Researcher: The binder covers a largely helical surface, rich in aromatic side chains, on a Bacterial toxin 44 domain-containing protein from Gammaproteobacteria.

The target is: MRRPILAASPHSPYDVVSFAPPGVSIINNMMMARLHRGPSALTYVWFYFQVRGHGPWDYKNQNGRQYANFGNFNYGATGHAAGITDAVLLRGAGWAQSRAGTSRPEYGDWYGASPFGDDPDDQYWIKAGIEYAKRAGF

The starting minibinder, our first running best, is: VDFPILPGDDDDDDDPNSLLGKIKETTRFYQARLKDLEEAYAKGKMSLSPENLAFLAEMREIRNKLKDLEKAEKKELKEIRKAQ

Predicted complex (target, then binder):
Amino acid sequence: MRRPILAASPHSPYDVVSFAPPGVSIINNMMMARLHRGPSALTYVWFYFQVRGHGPWDYKNQNGRQYANFGNFNYGATGHAAGITDAVLLRGAGWAQSRAGTSRPEYGDWYGASPFGDDPDDQYWIKAGIEYAKRAGF
Amino acid sequence: VDFPILPGDDDDDDDPNSLLGKIKETTRFYQARLKDLEEAYAKGKMSLSPENLAFLAEMREIRNKLKDLEKAEKKELKEIRKAQ
């Protein structure tokens, strides 16, 4: 379960459902994010409060560390559904990692090339979430 | 991803669960992101790659977001004062 390689489509539910916390639906989360899509101040307030540390979508801290990968997947998927570009999502995660003091020299600088100062495994799951949302029509 | 929660000033007693408090916290988040981007850009740390040109676009978008957040804060303060 390290990589849901088959999470290419919402018509392949077995991989995505298998690593989400009980009662959590990636489809429902993406629908909520799409409803908040738009260039308004209240949209960015809402999204930030979903994904910030200890927010409802911080699955690592809310549901347990075993859900860290789903948390990154959800950030990518819902960020895309909310209309945020791939670059902003991936670089934002690297910046957050660097601000937390948990970056490492081998990850590079947050303002540089991929993985933007972030753990490459985290970047992988964010990308997987973005691709899932794109293929699902979001 | 662990996005930071940036605290307000000691004189800021806004309820963090209120709409006003949320607007202010989100503003601090984008202010911090913008400041870090501006410092990296000013020191020549960013190259002129396609990825880094996206950073310039992001800085412009954040400045626009901050203007929108300022308007939303003033509107919410006005609504709060009307209720008093």

Modeller: All structures and outcomes here are computed predictions about the interface, not measurements.

Researcher: Suppose the binder has methionine in place of Ile5 and isoleucine in place of Glu25. Ile5 touches target Arg52; Glu25 salt-bridges that arginine, hydrogen-bonds to target Tyr48 and touches Phe49. Is it predicted to be a poorer binder?

Modeller: Yes, a poorer one. Met5 finds no steady partner, and Ile25 keeps only Phe49. Losing the glutamate's polar bonds may contribute.

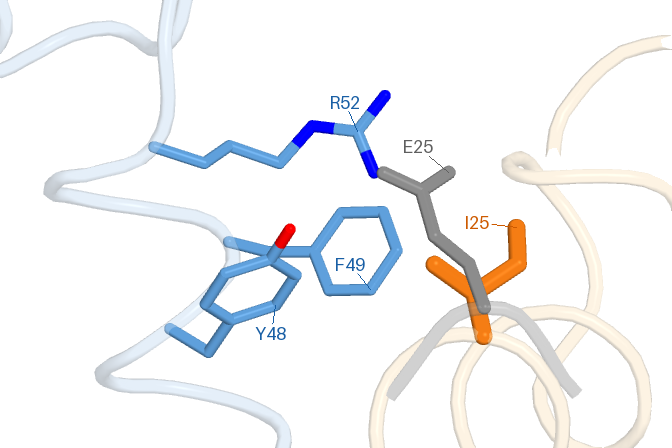
Isoleucine (orange) in place of Glu25 (gray), with target Tyr48, Phe49 and Arg52 (blue). Here and below, any dashes link polar atoms that lie close in one sampled model; some don't hold up in repeat predictions, and the text doesn't count them.

Researcher: Take aspartate in place of Phe3 and isoleucine in place of Phe55. Loop residue Phe3 nestles among target Val51, Tyr75, Gly92 and Ala96, bonding backbone to backbone with Gly53; Phe55 meets target Arg91 and Tyr111. Is modelled binding better or worse?

Modeller: Worse. The binder shifts, Asp3 has no stable contact, and Ile55 retains only Tyr111. A carboxylate probably suits the first ring's hydrophobic pocket poorly.

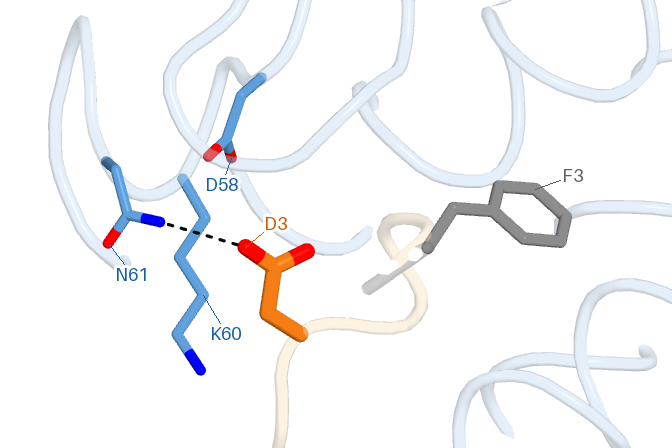
Aspartate in place of Phe3, with the old binder overlaid on the new pose, near target Asp58, Lys60 and Asn61.

Researcher: What happens to affinity with tyrosine in place of Glu25, the partner of target Tyr48 and Arg52, and glutamine in place of Phe55, beside target Arg91 and Tyr111?

Modeller: Predicted affinity falls sharply. Tyr25 lies against target Tyr48 and Phe49 without the hydrogen bond or salt bridge. Gln55 bonds to Tyr111's backbone but leaves Arg91. The new contacts apparently cannot replace the old.

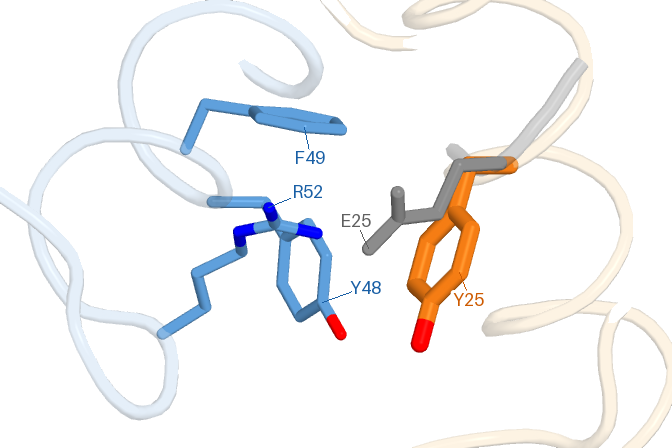
Tyrosine in place of Glu25, with target Tyr48, Phe49 and Arg52.

Researcher: Binder Pro4 touches target Trp95 and bonds through its backbone to Tyr48, while Ile5 meets target Arg52. Would arginine in place of Pro4 and valine in place of Ile5 tighten or loosen the grip?

Modeller: Neither, the predictions suggest, so the running best stays. Arg4 reaches target Ala100, and the chemically conservative Val5 keeps Arg52. Binder Asp2 loses both attraction to target Lys60 and repulsion from Asp58, which may cancel.

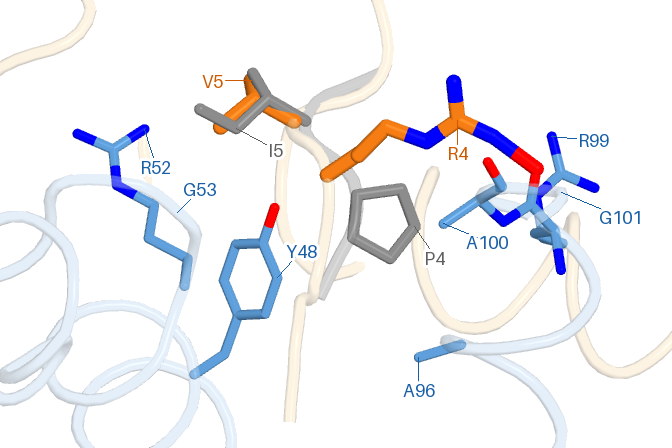
Arginine in place of Pro4 and valine in place of Ile5, with target Tyr48, Arg52 and Ala100.

Researcher: Suppose we have lysine in place of Phe29, which lies against target Tyr48 and Trp95, and leucine in place of Met46, which touches target Tyr111. Would you expect a poorer binder?

Modeller: Yes, a far poorer one in the prediction. The mutant cannot be placed reliably, so its contacts are unknown. Putting a charge between aromatic rings is a plausible cost.

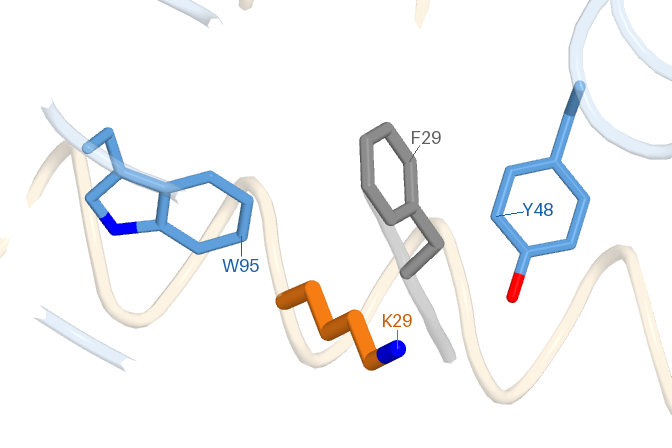
Lysine in place of Phe29, overlaid on the earlier pose, with target Tyr48 and Trp95.

Researcher: Binder Asp36 hydrogen-bonds to target Trp95, salt-bridges Arg99 and touches Trp110; Lys45 rests on target Tyr111. Tell me whether leucine in place of each leaves binding better or worse.

Modeller: Much worse, as modelled. Leu45 still meets Tyr111, but Leu36 keeps only Trp110. Leucine cannot make the aspartate's polar bonds, which probably matters.

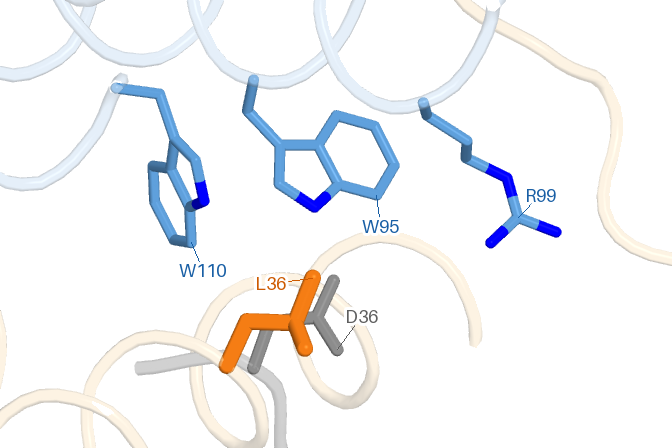
Leucine in place of Asp36, with target Trp95, Arg99 and Trp110.

Researcher: What happens to affinity with tryptophan in place of Val1 and tyrosine in place of Glu51? Val1 touches target Tyr75 and Ala93, its backbone bonding to Asn72; Glu51 grazes target Arg91.

Modeller: Computed affinity falls. Trp1 keeps the packing without the hydrogen bond, Tyr51 has no steady partner, and binder Phe55 leaves Arg91. The bulky indole may displace the terminal backbone.

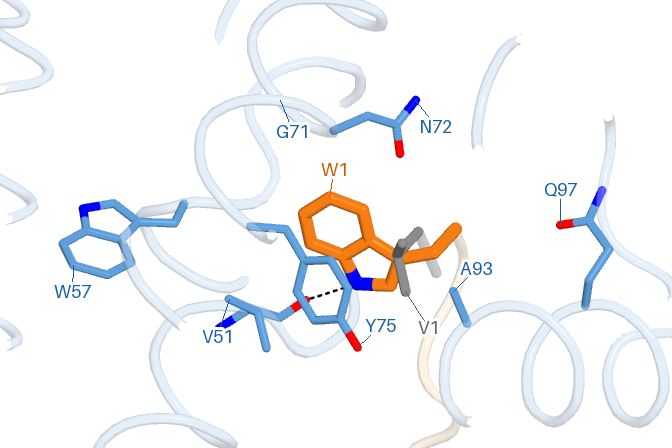
Tryptophan in place of Val1, with target Asn72, Tyr75 and Ala93.

Researcher: Would aspartate in place of Glu25, which links target Tyr48 and Arg52, and tyrosine in place of Ala54, just brushing target Arg91, tighten or loosen the grip?

Modeller: Loosen it, by prediction. Tyr54 reaches target Ala87. Asp25 keeps target Phe49 and the salt bridge but loses Tyr48, suggesting that reach matters as well as charge.

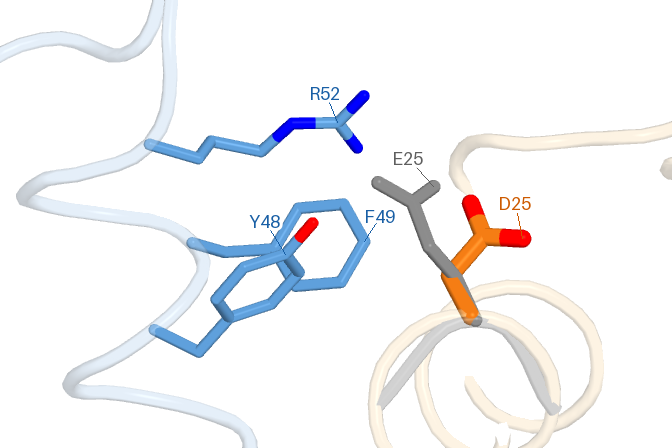
Aspartate in place of Glu25, with target Tyr48, Phe49 and Arg52.

Researcher: Suppose the binder's first helix carries lysine in place of Thr26, which touches target Val45 and Tyr48, and arginine in place of Leu37, which touches target Trp110. Is it a poorer binder?

Modeller: Yes, it is predicted to be far poorer. No trustworthy arrangement emerges, so I can only infer that long, charged side chains fit these hydrophobic patches badly.

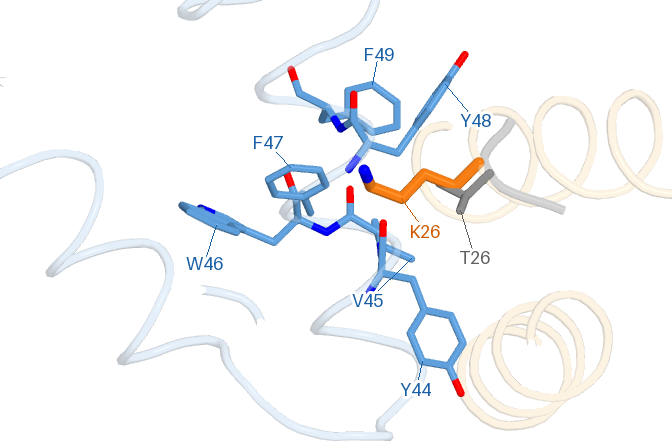
Lysine in place of Thr26, overlaid on the earlier pose, with target Val45, Tyr48 and Phe49.

Researcher: Consider arginine in place of Val1, beside target Asn72, Tyr75 and Ala93, and serine in place of Ala32, against target Trp95. Is predicted binding better or worse?

Modeller: Worse. Arg1 salt-bridges target Asp118 and Asp122 and hydrogen-bonds to Gln97, while Ser32 adds a bond to target Arg99. But Arg1 loses Asn72 and Tyr75, and the new polar bonds may not repay the cost of shedding water.

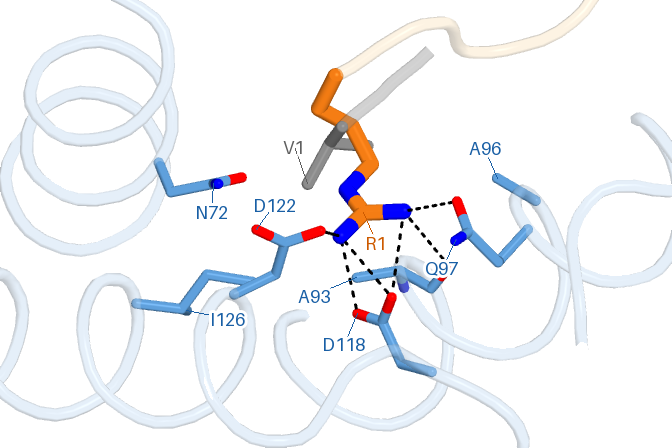
Arginine in place of Val1, with target Asn72, Gln97, Asp118 and Asp122.

Researcher: What happens to affinity with alanine in place of Phe29, against target Tyr48 and Trp95, and glutamine in place of Glu51, which skims target Arg91?

Modeller: Modelled affinity falls. Ala29 keeps Tyr48 but loses Trp95, and Gln51 makes no lasting contact. A methyl group is probably too small to span both rings, though contacts also change elsewhere.

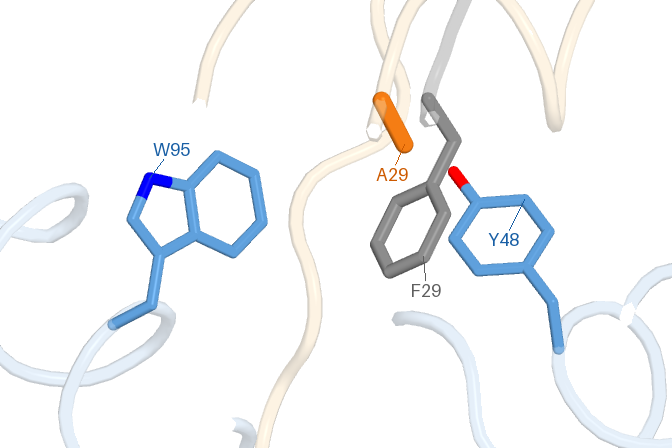
Alanine in place of Phe29, with target Tyr48 and Trp95.

Researcher: Would phenylalanine in place of Pro4 and tryptophan in place of Leu6 tighten or loosen the grip? Pro4 meets target Tyr48 and Trp95; Leu6 hardly reaches target Tyr48 and Arg99.

Modeller: The expected grip loosens. Trp6 meets Trp95, while Phe4 takes over target Ala96 and the Gly53 backbone bond from binder Phe3. The loop seems to slip out of register, perhaps for want of proline's stiffness.

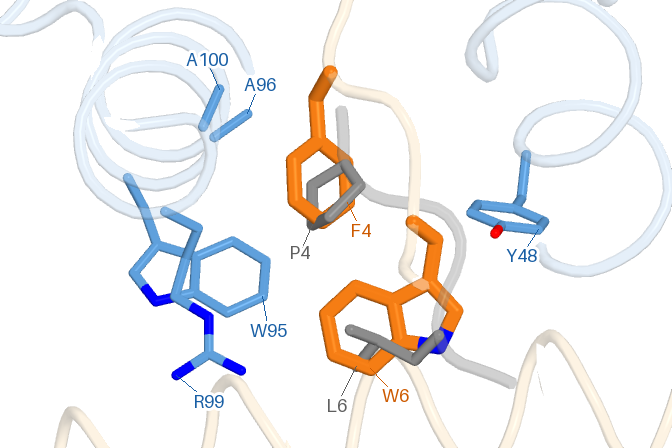
Phenylalanine in place of Pro4 and tryptophan in place of Leu6, with the old binder overlaid on the new pose, near target Tyr48, Trp95 and Ala96.

Researcher: Suppose we have leucine in place of Phe3, in the pocket by target Val51 and Tyr75, and leucine in place of Asp68, against target Ala41. Is this a poorer binder?

Modeller: No, a better one by prediction, and both substitutions enter the running best. Leu3 trades the pocket contacts for target Tyr48, keeping the Gly53 bond. Leu68 touches target Ser40 and Ala41, and binder Glu61 gains target Thr85 and Val88. A nonpolar neighbour may suit Ala41, but neither substitution is isolated.

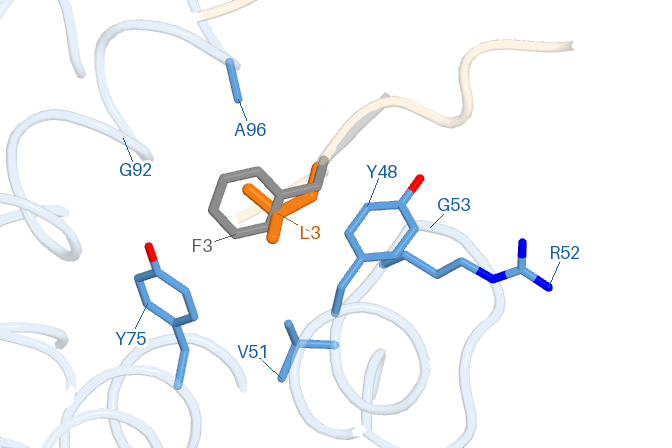
Leucine in place of Phe3, with target Tyr48, Val51, Gly53 and Tyr75.

Researcher: Take phenylalanine in place of Leu3, now against target Tyr48, and leucine in place of Met59, which has no steady target partner. Is binding better or worse than in the running best?

Modeller: Better, as computed, and this mutant becomes the running best. Phe3 refills its pocket, adding target Ala93, while Leu59 reaches target Trp110 from the second helix. Fuller hydrophobic packing at either site could explain it.

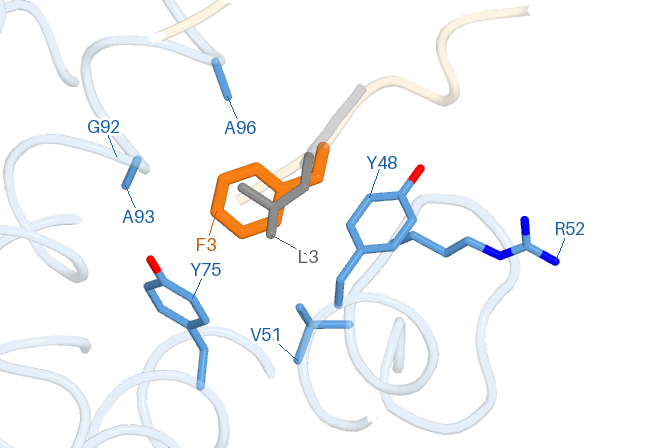
Phenylalanine in place of Leu3, with target Val51, Tyr75, Ala93 and Ala96.

Researcher: What happens to affinity with leucine in place of Phe3, in that pocket, and arginine in place of Lys65, which grazes target Pro39 and Ala41?

Modeller: Predicted affinity holds about steady, and the running best stays. Leu3 keeps only target Val51 and the Gly53 bond. Arg65 hydrogen-bonds to Pro39's backbone, possibly offsetting the lost packing.

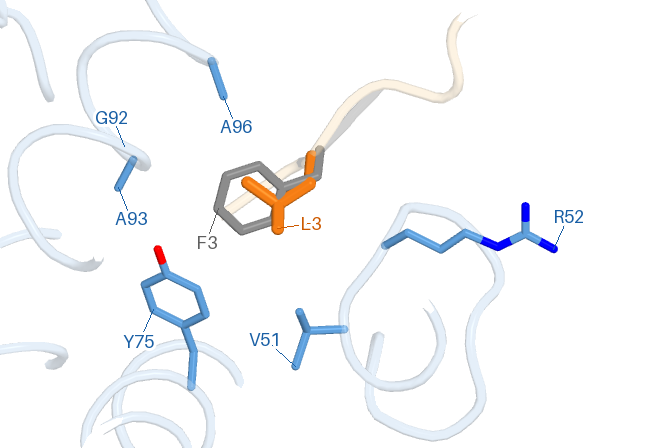
Leucine in place of Phe3, with target Val51, Tyr75 and Ala96.

Researcher: Would leucine in place of the pocket-filling Phe3, with proline in place of Lys45, which rests on target Tyr111, tighten or loosen the grip?

Modeller: Loosen it, as modelled. Leu3 keeps its backbone bond but turns to target Tyr48, and Pro45 has no stable contact. Reduced packing and a constrained loop may both contribute.

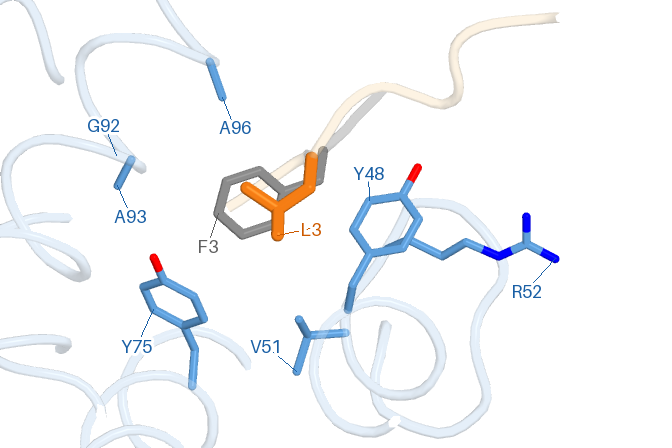
Leucine in place of Phe3, with target Tyr48, Val51 and Tyr75.

Researcher: Suppose we have valine in place of Ala32 and methionine in place of Asp36. Both old residues touch target Trp95, and Asp36 bonds to it and to target Arg99. Is this a poorer binder?

Modeller: Yes, a far poorer one in the prediction. Both still touch Trp95, and Met36 adds target Trp110, but the hydrogen bond and salt bridge vanish. As with leucine there, packing seems a poor substitute.

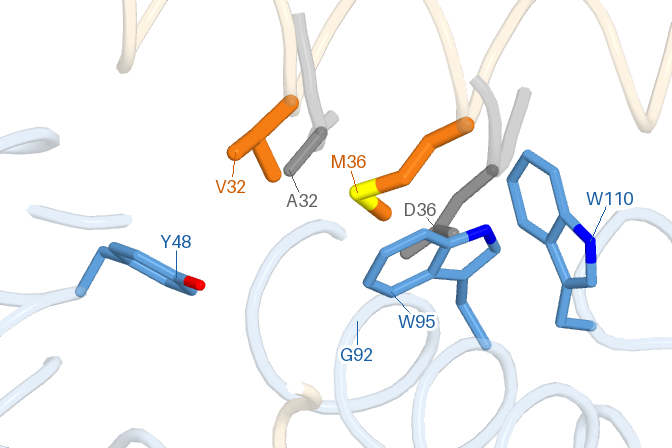
Methionine in place of Asp36 and valine in place of Ala32, with the old binder overlaid on the new pose, near target Trp95 and Trp110.

Researcher: Which design is best overall?

Modeller: The one with leucine in place of Met59 and leucine in place of Asp68, with Phe3 restored. It is predicted to bind far better than the start, although Leu68 has no clear target contact in this complex.

Its sequence is: VDFPILPGDDDDDDDPNSLLGKIKETTRFYQARLKDLEEAYAKGKMSLSPENLAFLAELREIRNKLKLLEKAEKKELKEIRKAQ

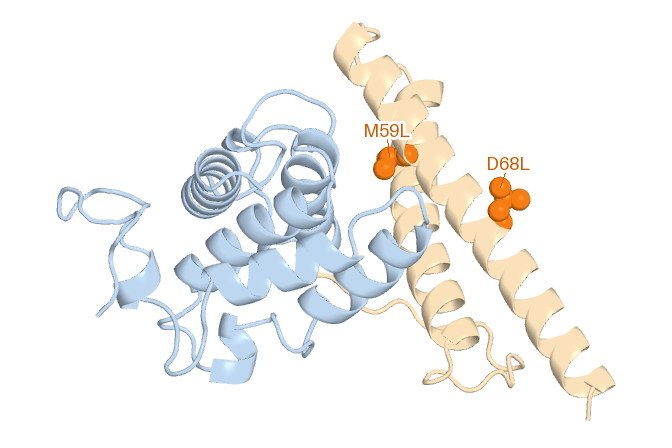
The final complex, with the target pale blue, the binder pale orange, and the substituted Leu59 and Leu68 as orange spheres.

Researcher: What does this target want from a binder?

Modeller: Substitutions come in pairs here, so individual preferences are inferences. In the binder's opening loop, the predictions favor compact Val1 and a hydrophobic residue at position 3, where phenylalanine fills the pocket most fully and leucine is sometimes tolerated.

Along the first helix, they favor acids where the target pairs an aromatic ring with an arginine: Glu25 for target Tyr48 and Arg52, and Asp36 for target Trp95 and Arg99. Aromatic Phe29 on the binder spans those two rings. They also favor binder Leu37 and Leu59 against target Trp110 and, less certainly, leucine at 68.

They argue against removing either acid, shortening Glu25 or shrinking Phe29. Designs with bulky residues at binder position 1, or charges at 3, 26, 29 or 37, are also predicted to bind less well.